# Designing a nanobody against Pseudomonas phosphoglycerate mutase

The target is phosphoglycerate mutase from Pseudomonas.

Target sequence: MPTRLSFISHARTEAQRQGRFALDEPPEPKSLEKAALIASALKKPVRILCAPEARTLQTAHALGGEIEIIPELEDYDAGDWKGHSLADLQQNIPQALAEWINSPDKAPHGGETVNELCVRVGTWLDSFREEGHFAVVTHPFVIRAAILHALQASTASFNLIDIEPLAIVDLRFNERWRLRF

Starting nanobody, numbered sequentially along the chain: EVQLVESGGGLVQPGGSLRLSCAASGFTSDLPAAAWFRQAPGKEREGVSGISLEFGATYYADSVKGRFTISSDNAKNTVYLQMNSLRPEDTAVYYCARLRDYGSAGRKPESWDYWGKGTLVTVSS

Computed backbone of the complex, before any changes:
């Protein structure tokens, strides 16, 4: 039986609403209500793999089922930029922001590079050996990395992928990972 | 103020079982993540298992999956590690830990806020 991972982006946070790099905060209550509706629309999978942050755990809890924490799915480490808006970074440190956007091997914020994130996520995907259908509750940046890995795409495309709260991205394994709409 | 006290370690033969307990005292309502780590002589401390106390979500290292079970009794403020089918490689000092907030509950020891003093588990014939 082939492997199917339904990646689910966590419910909306205040940081996302404000265009800020992620903070350790819970999702908005209205967005968690939408997550519960997604659970009723899912036809069979109740095996949930979840990133360790509160925003993902609360989203996974709203889906229901048994939750397994997968540390490798934790959010991108944005270092000193956590909680700062892109608008503020563009105004105050435009050269550093441009470096980050254009150089996936650089981390001016002191955290992870985009390349490091993509390696971490791709390594996890390639090590995954369980068959069946799993819900994978994680973060927009992690889902971008998963898509790039499945497509064998350049990490330079990282910032061309937008993942909305509660978006579902389906990856299926048959000799290799495939993105499925 | 927050104190974590492990118990239940000891000497056991291969294939045997032990149950570790970690009793917490002090103010712990903002410490929703708990974990067990272990450190064998000459090795780095490594994550064994973790649990979200609020949601019951669990983590197990590959080396212990299927043999160890983490659980909690929130009324007693205690976290347990049931260790079955013990192997000599499981010999280590076992530490419990708690983390403020849900934050990064990763495997890295330096991310954890509070630690017990450890309990020794020896698996030997």
């Amino acid at each position: 039986m082939p492997t199917r991972l339904s990646f689910i982006s966590h419910a909306r946070t205040e940081a996302q609403r404000q265009g800020r790099f992620a903070l350790d905060e819970p999702p908005e209550p209205k967005s968690l209500e939408k997550a519960a509706l997604i659970a009723s629309a899912l036809k069979k999978p109740v095996r949930i793999l979840c990133a360790p942050e509160a925003r993902t755990l609360q989203t996974a809890h709203a889906l229901g089922g048994e939750i397994e924490i997968i540390p490798e799915l934790e959010d991108y480490d944005a270092g000193d930029w956590k909680g700062h808006s892109l608008a503020d970074l563009q105004q105050n440190i435009p050269q550093a922001l441009a470096e980050w956007i254009n150089s996936p091997d650089k981390a001016p914020h002191g955290g992870e590079t985009v390349n490091e994130l993509c390696v971490r996520v791709g390594t996890w995907l390639d090590s995954f050996r369980e068959e069946g259908h799993f819900a994978v509750v994680t973060h927009p940046f992690v889902i971008r990395a998963a898509i790039l890995h499945a497509l064998q795409a350049s990490t330079a495309s990282f910032n061309l992928i937008d993942i909305e709260p509660l978006a579902i991205v389906d990856l299926r394994f048959n000799e290799r990972w495939r993105l499925r709409f | 103020e927050v104190q974590l006290v492990e118990s239940g370690g000891g000497l056991v033969q291969p294939g045997g079982s032990l149950r570790l307990s970690c009793a917490a005292s002090g103010f712990t309502s903002d410490l929703p993540a708990a974990a067990w780590f272990r450190q064998a002589p000459g090795k780095e401390r490594e994550g064994v298992s973790g649990i979200s106390l609020e949601f019951g979500a669990t983590y197990y290292a590959d080396s212990v999956k299927g043999r160890f079970t983490i659980s909690s009794d929130n009324a007693k403020n205690t976290v347990y590690l049931q260790m079955n089918s013990l192997r000599p490689e499981d010999t280590a000092v076992y530490y419990c830990a708690r983390l403020r907030d849900y934050g990064s509950a990763g495997r890295k020891p330096e991310s954890w806020d509070y630690w017990g003093k450890g309990t020794l588990v020896t698996v030997s014939s």

Every structure and every change in binding described here is a computed estimate, not a measurement.

## CDR1, CDR2 and the target helix

The first mutant makes two replacements in the binder, P to F at position 32 and F to Q at position 55. P32, in CDR1, has no consistent contact with the target. F55, in CDR2, rests against the target's helical residues L57, Q58 and H61. My read of the prediction is a large gain in affinity.

The new F32 lies against target A54 and L57, while Q55 keeps L57 and H61 but gives up Q58. Binder Y102 now also reaches target D24, E25 and P26, and binder T58 loses its backbone hydrogen bond to target I67. A phenyl ring covering exposed nonpolar helix surface is a plausible source of the gain, though this mutant alone cannot separate the two replacements. Both are carried forward, and this becomes the parent, the best design so far and the basis for further changes.

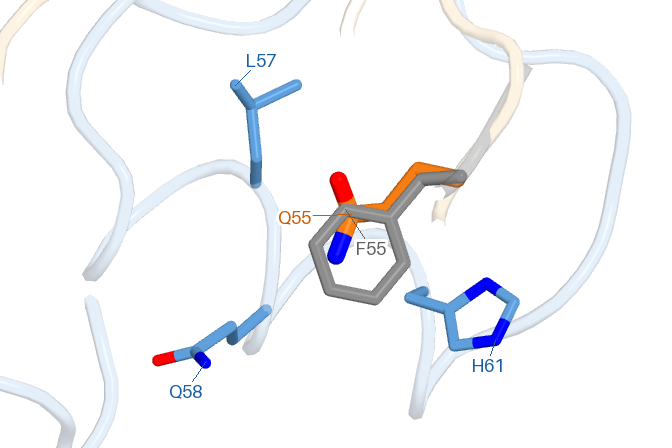
F to Q at binder position 55 beside target L57, Q58 and H61, with the old side chain gray, the new one orange and target residues blue. Throughout, dashed lines are the polar contacts of just the one model drawn; the text goes by what most predictions agree on, which may be fewer bonds.

## CDR3 and its neighbors

Next come Y to F at position 102 and A to V at position 105, both in CDR3. Y102 touches target D24, E25, P26 and A54, and A105 makes a backbone hydrogen bond to target P52. Built from the parent, this mutant is predicted to be the weaker binder.

F102 holds on to only E25 and P26. V105 keeps the backbone bond and adds contact with target L57 and I69, but the salt bridge from binder K108 to target E74 disappears. The tyrosine hydroxyl may suit the acidic loop, or the bulkier valine may shift CDR3. Added nonpolar contact is no guarantee of a better design, and the parent stays.

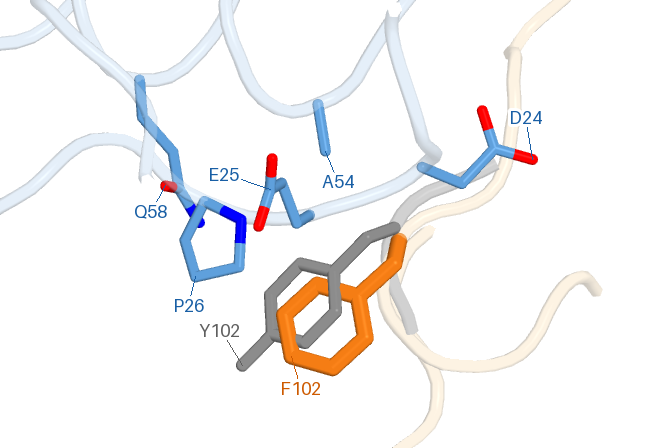
Y to F at binder position 102, with target D24, E25, P26, A54 and Q58.

The following mutant changes G to V at position 103 and G to P at position 106. The backbone of G103 hydrogen-bonds to that of target A54, while G106 only grazes target P52. The pair leaves the nanobody a much weaker binder in the prediction.

The model finds no convincing placement for this mutant, so there are no new contacts to read. Glycine permits close approaches and backbone angles that valine and proline resist, and the loop may need that freedom at one or both sites.

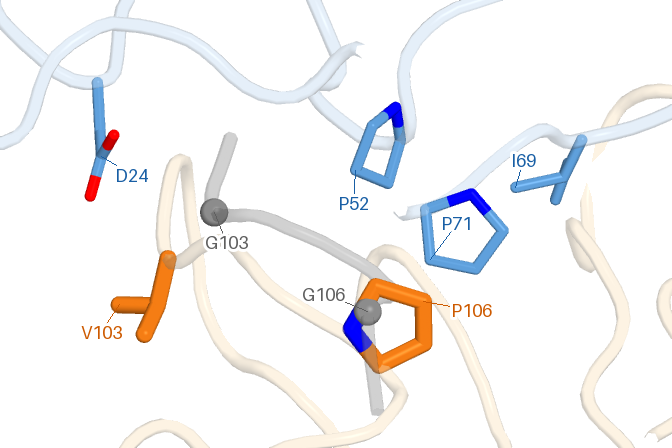
G to V at binder position 103 and G to P at 106, overlaid on the parent's pose, with target D24, P52, I69 and P71.

Now take F to Y at position 32 with G to F at position 106. F32 sits on target A54 and L57, and G106 is just within reach of target P52. By the calculation, this mutant probably binds far less strongly.

Y32 makes no lasting contact. F106 finds target I69, and binder T58 regains its bond to target I67. However, binder G103 loses its hydrogen bond to target A54, binder S104 leaves target E53, and binder Y102 leaves target E25. A hydroxyl may be unwelcome on the nonpolar helix patch, and a ring at 106 may lever CDR3 out of place.

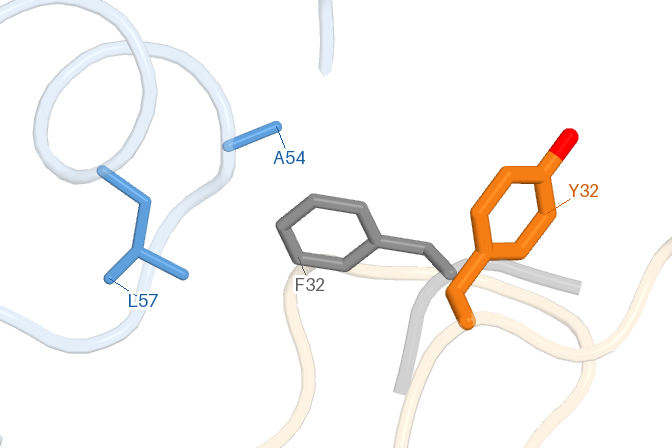
F to Y at binder position 32, with target A54 and L57.

A to T at position 105 is a single replacement, at the residue whose backbone bonds to target P52. I read the computed result as a large loss in affinity.

No reliable bound arrangement emerges. Size alone is a poor explanation, since the similarly shaped valine still docks at this position. More likely, threonine's hydroxyl fits badly near the nonpolar surface that valine reaches, target L57 and I69.

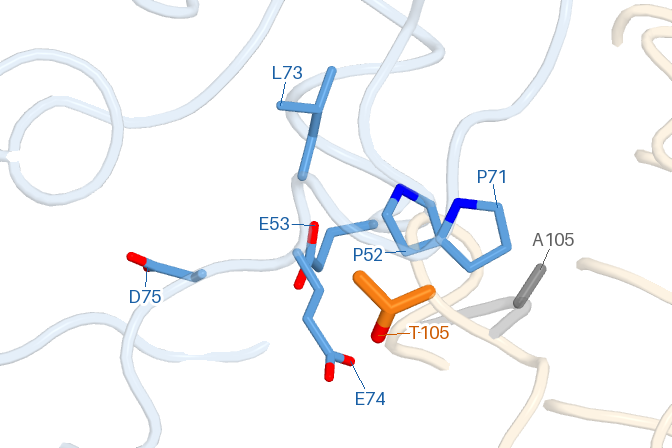
A to T at binder position 105, overlaid on the parent's pose, with target P52, E53, P71, L73, E74 and D75.

The glycines change again, with G to R at position 103 and G to I at position 106. In the parent, G103 bonds to the backbone of target A54 and G106 brushes target P52. Set against that parent, the mutant is modelled as by far the weaker binder.

Its position on the target is unresolved. Arginine might seem a good match for so acidic a site, but a favorable charge is of little use if the loop cannot accommodate the side chains. Crowding is a reasonable guess, with either replacement a possible cause.

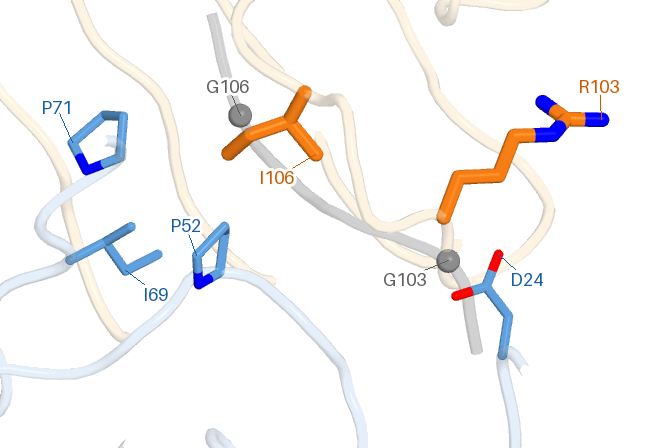
G to R at binder position 103 and G to I at 106, with target D24, P52, I69 and P71.

Another mutant pairs T to S at position 58 with Y to I at position 102. Binder T58, in CDR2, makes a backbone hydrogen bond to I69 in a target strand, and Y102 spans target D24, E25, P26 and A54. These replacements leave the design with much lower predicted affinity.

The model cannot dock it with confidence. Serine retains the backbone groups for the bond but favors an extended chain less than threonine does. Isoleucine lacks both the flat face and the polar tip of tyrosine. Either difference could matter.

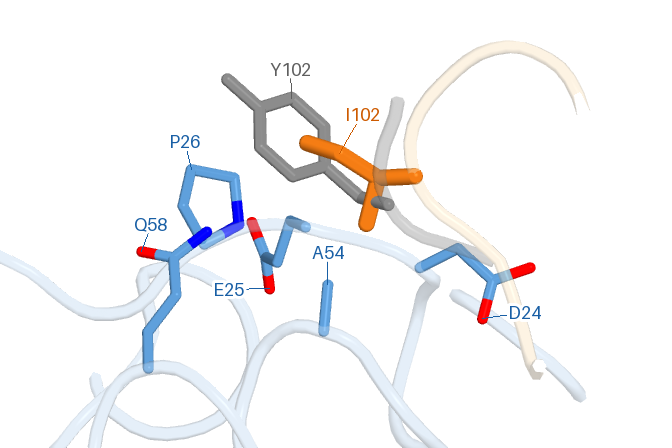
Y to I at binder position 102, with target D24, E25, P26, A54 and Q58.

## CDR2 across the helix and strand

Here the replacements are Q to L at position 55 and Y to S at position 59. Q55 contacts target L57 and H61, and Y59 lies over target I69 and P71. The mutant is expected to bind much less strongly.

L55 touches the same residues as the glutamine, whereas S59 no longer holds any steady contact. The salt bridge between binder K108 and target E74 also goes. I suspect position 59, because serine is too short to cover the surface that the ring covers, though leucine is not tested alone.

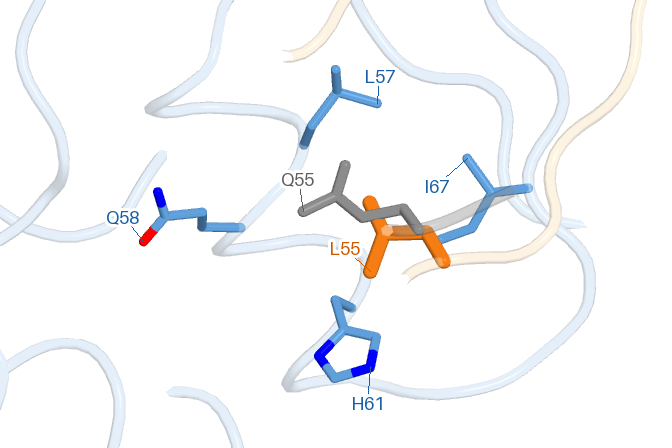
Q to L at binder position 55, with target L57, Q58, H61 and I67.

## CDR3 along the target loops

This mutant carries A to F at position 105 and G to V at position 106. Both old residues lie by target P52, A105 bonding to its backbone and G106 scarcely touching it. My reading of the model is a steep drop in affinity.

No trustworthy complex is obtained. Two very small residues have become bulky where the main chains meet, which could keep the loop from coming close enough to hydrogen-bond.

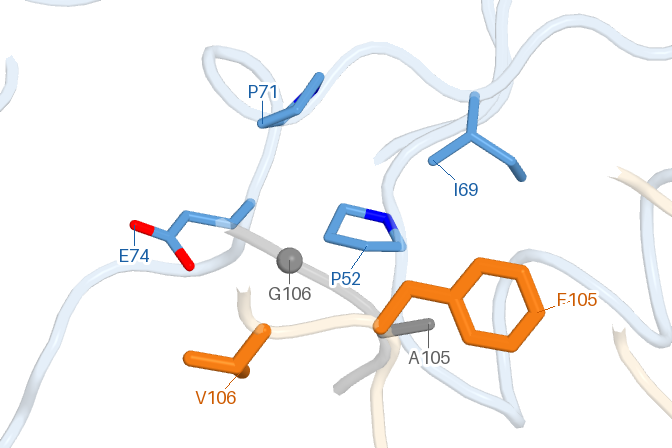
A to F at binder position 105 and G to V at 106, with target P52, I69, P71 and E74.

Consider Y to P at position 102 together with G to R at position 106. Y102 leans on target D24 to P26 and on A54, while G106 has only its marginal contact with target P52. Made from the same parent, this mutant is computed to be much the weaker of the two.

The model settles on no binding position. Proline removes the aromatic ring and constrains the backbone just before G103, and arginine adds bulk at 106. Both could distort the loop.

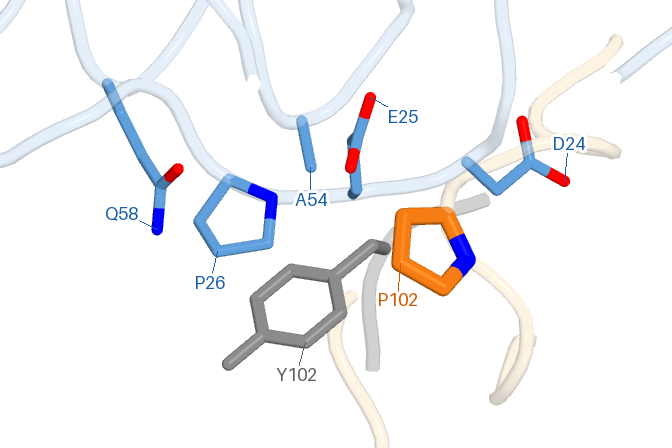
Y to P at binder position 102, overlaid on the parent's pose, with target D24, E25, P26, A54 and Q58.

F to Y at position 32 returns, this time with S to F at position 104. F32 covers target A54 and L57, and S104 sits against target E53. The combination leaves the nanobody a far weaker binder, as modelled.

Its docking is too uncertain to give contacts. Both mutants containing Y32 fare badly, which fits a preference for a wholly nonpolar ring, but each has a second replacement. Here, phenylalanine at 104 may simply be too large for the space beside target E53.

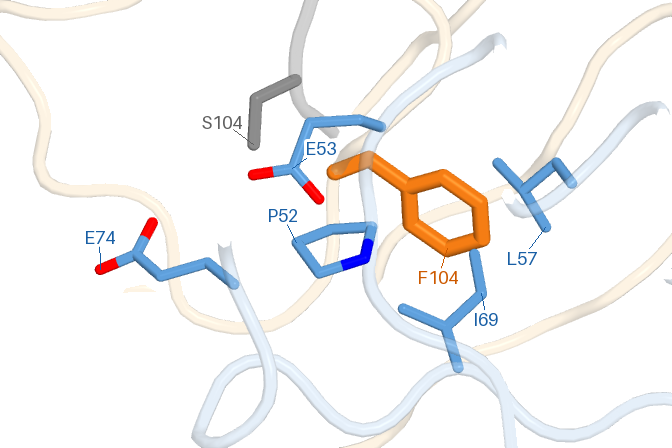
S to F at binder position 104, overlaid on the parent's pose, with target P52, E53, L57, I69 and E74.

## The helix face and the start of CDR3

Q to F at position 55, on its own, restores the starting residue. The glutamine touches target L57 and H61. According to the model, this mutant probably binds more strongly.

F55 keeps both contacts and recovers target Q58, presumably because a broad ring covers the helix face better than a flexible polar chain. This mutant becomes the parent. It differs from the starting design only at position 32, so the first mutant's gain can now be credited to F32.

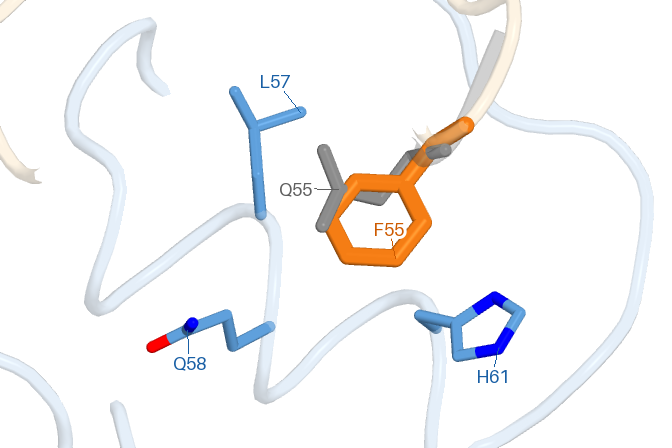
Q to F at binder position 55, with target L57, Q58 and H61.

The next replacements are L to I at position 99 and D to N at position 101, both in CDR3. Neither old residue has a persistent target contact in the parent. I read this prediction as a gain in affinity.

Neither new residue makes one either, and binder Y102 actually loses target D24, so the contacts do not explain the result. In the starting design, binder D101 lies near the like-charged target D24, and removing that charge may ease repulsion. Isoleucine could also alter the loop's shape. Both replacements pass into the new parent.

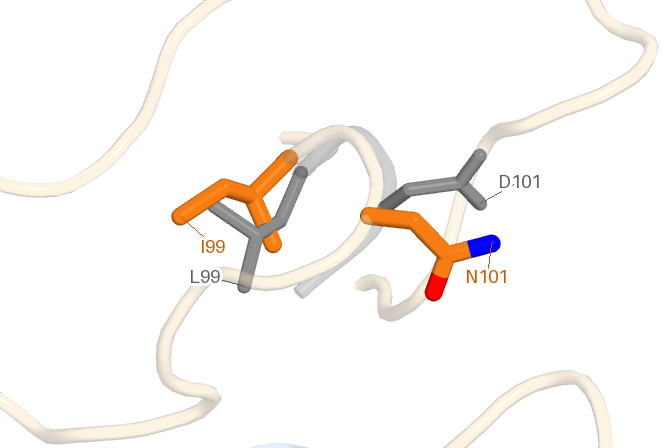
L to I at binder position 99 and D to N at 101, with no target residue near enough to be drawn.

## CDR2 at the target strand

Two CDR2 replacements follow, A to N at position 57 and Y to H at position 59. Binder A57 nestles against target I67 and I69, and Y59 covers target I69 and P71. Compared with the parent it comes from, the mutant is predicted to be a much weaker binder.

The model offers no dependable placement. Asparagine brings a larger, polar group up against two isoleucines, and histidine is smaller and more polar than tyrosine. Either may be a poor match for this nonpolar strip.

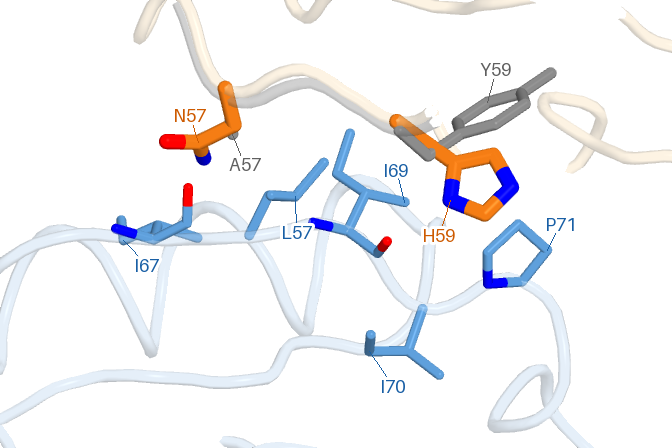
A to N at binder position 57 and Y to H at 59, overlaid on the parent's pose, with target L57, I67, I69, I70 and P71.

Y to F at position 59 removes only the hydroxyl from the ring that rests on target I69 and P71. It leaves the binder with far lower computed affinity.

F59 touches the same two residues, so the contacts do not account for the loss. Because the replacement stands alone, the hydroxyl evidently matters to the model, perhaps by helping to organize the binder's own loops. The parent stays.

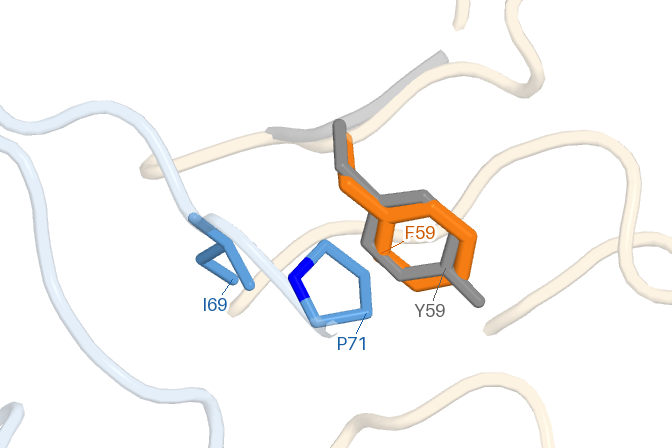
Y to F at binder position 59, with target I69 and P71.

## The complete interface

The best design overall carries P to F at position 32, L to I at position 99 and D to N at position 101. It has a confidently modelled interface and is predicted to bind far more strongly than the starting nanobody.

Final sequence: EVQLVESGGGLVQPGGSLRLSCAASGFTSDLFAAAWFRQAPGKEREGVSGISLEFGATYYADSVKGRFTISSDNAKNTVYLQMNSLRPEDTAVYYCARIRNYGSAGRKPESWDYWGKGTLVTVSS

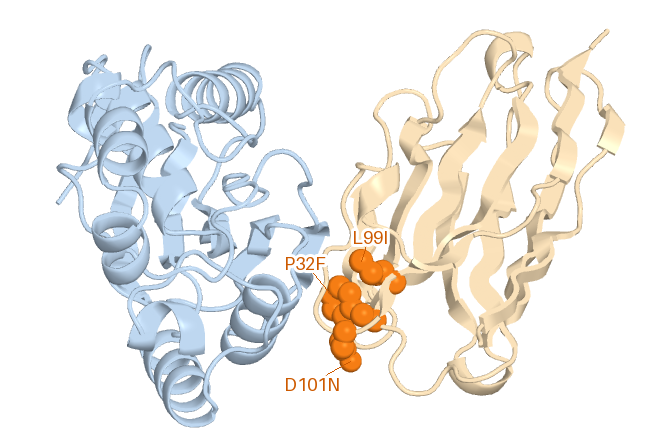
The whole final complex, with the target pale blue, the binder pale orange and side chains that differ from the start as orange spheres.

On the target helix formed by A54, L57, Q58 and H61, the predictions favor phenylalanine at binder positions 32 and 55. Along the target strand, they favor keeping the small binder A57 against target I67 and I69, and binder T58 with its backbone bond to I69. Binder position 59 appears to need tyrosine, hydroxyl included, over target I69 and P71.

In CDR3, they favor binder Y102 against target E25, P26 and A54, followed by the small residues G103, S104, A105 and G106. This stretch approaches closely enough to bond to the backbones of target A54 and P52. Binder R107 and K108 supply positive charges for target E72 and E74, although neither is varied here. I99 and a neutral N101 are favored as a pair.

The predictions argue against threonine at binder position 105, glutamine at 55 and phenylalanine at 59, each tested alone. With less certainty, since the evidence comes from paired replacements, they also discourage tyrosine at 32, a larger polar residue at 57, replacing Y102, and adding bulk or rigidity anywhere from 103 to 106.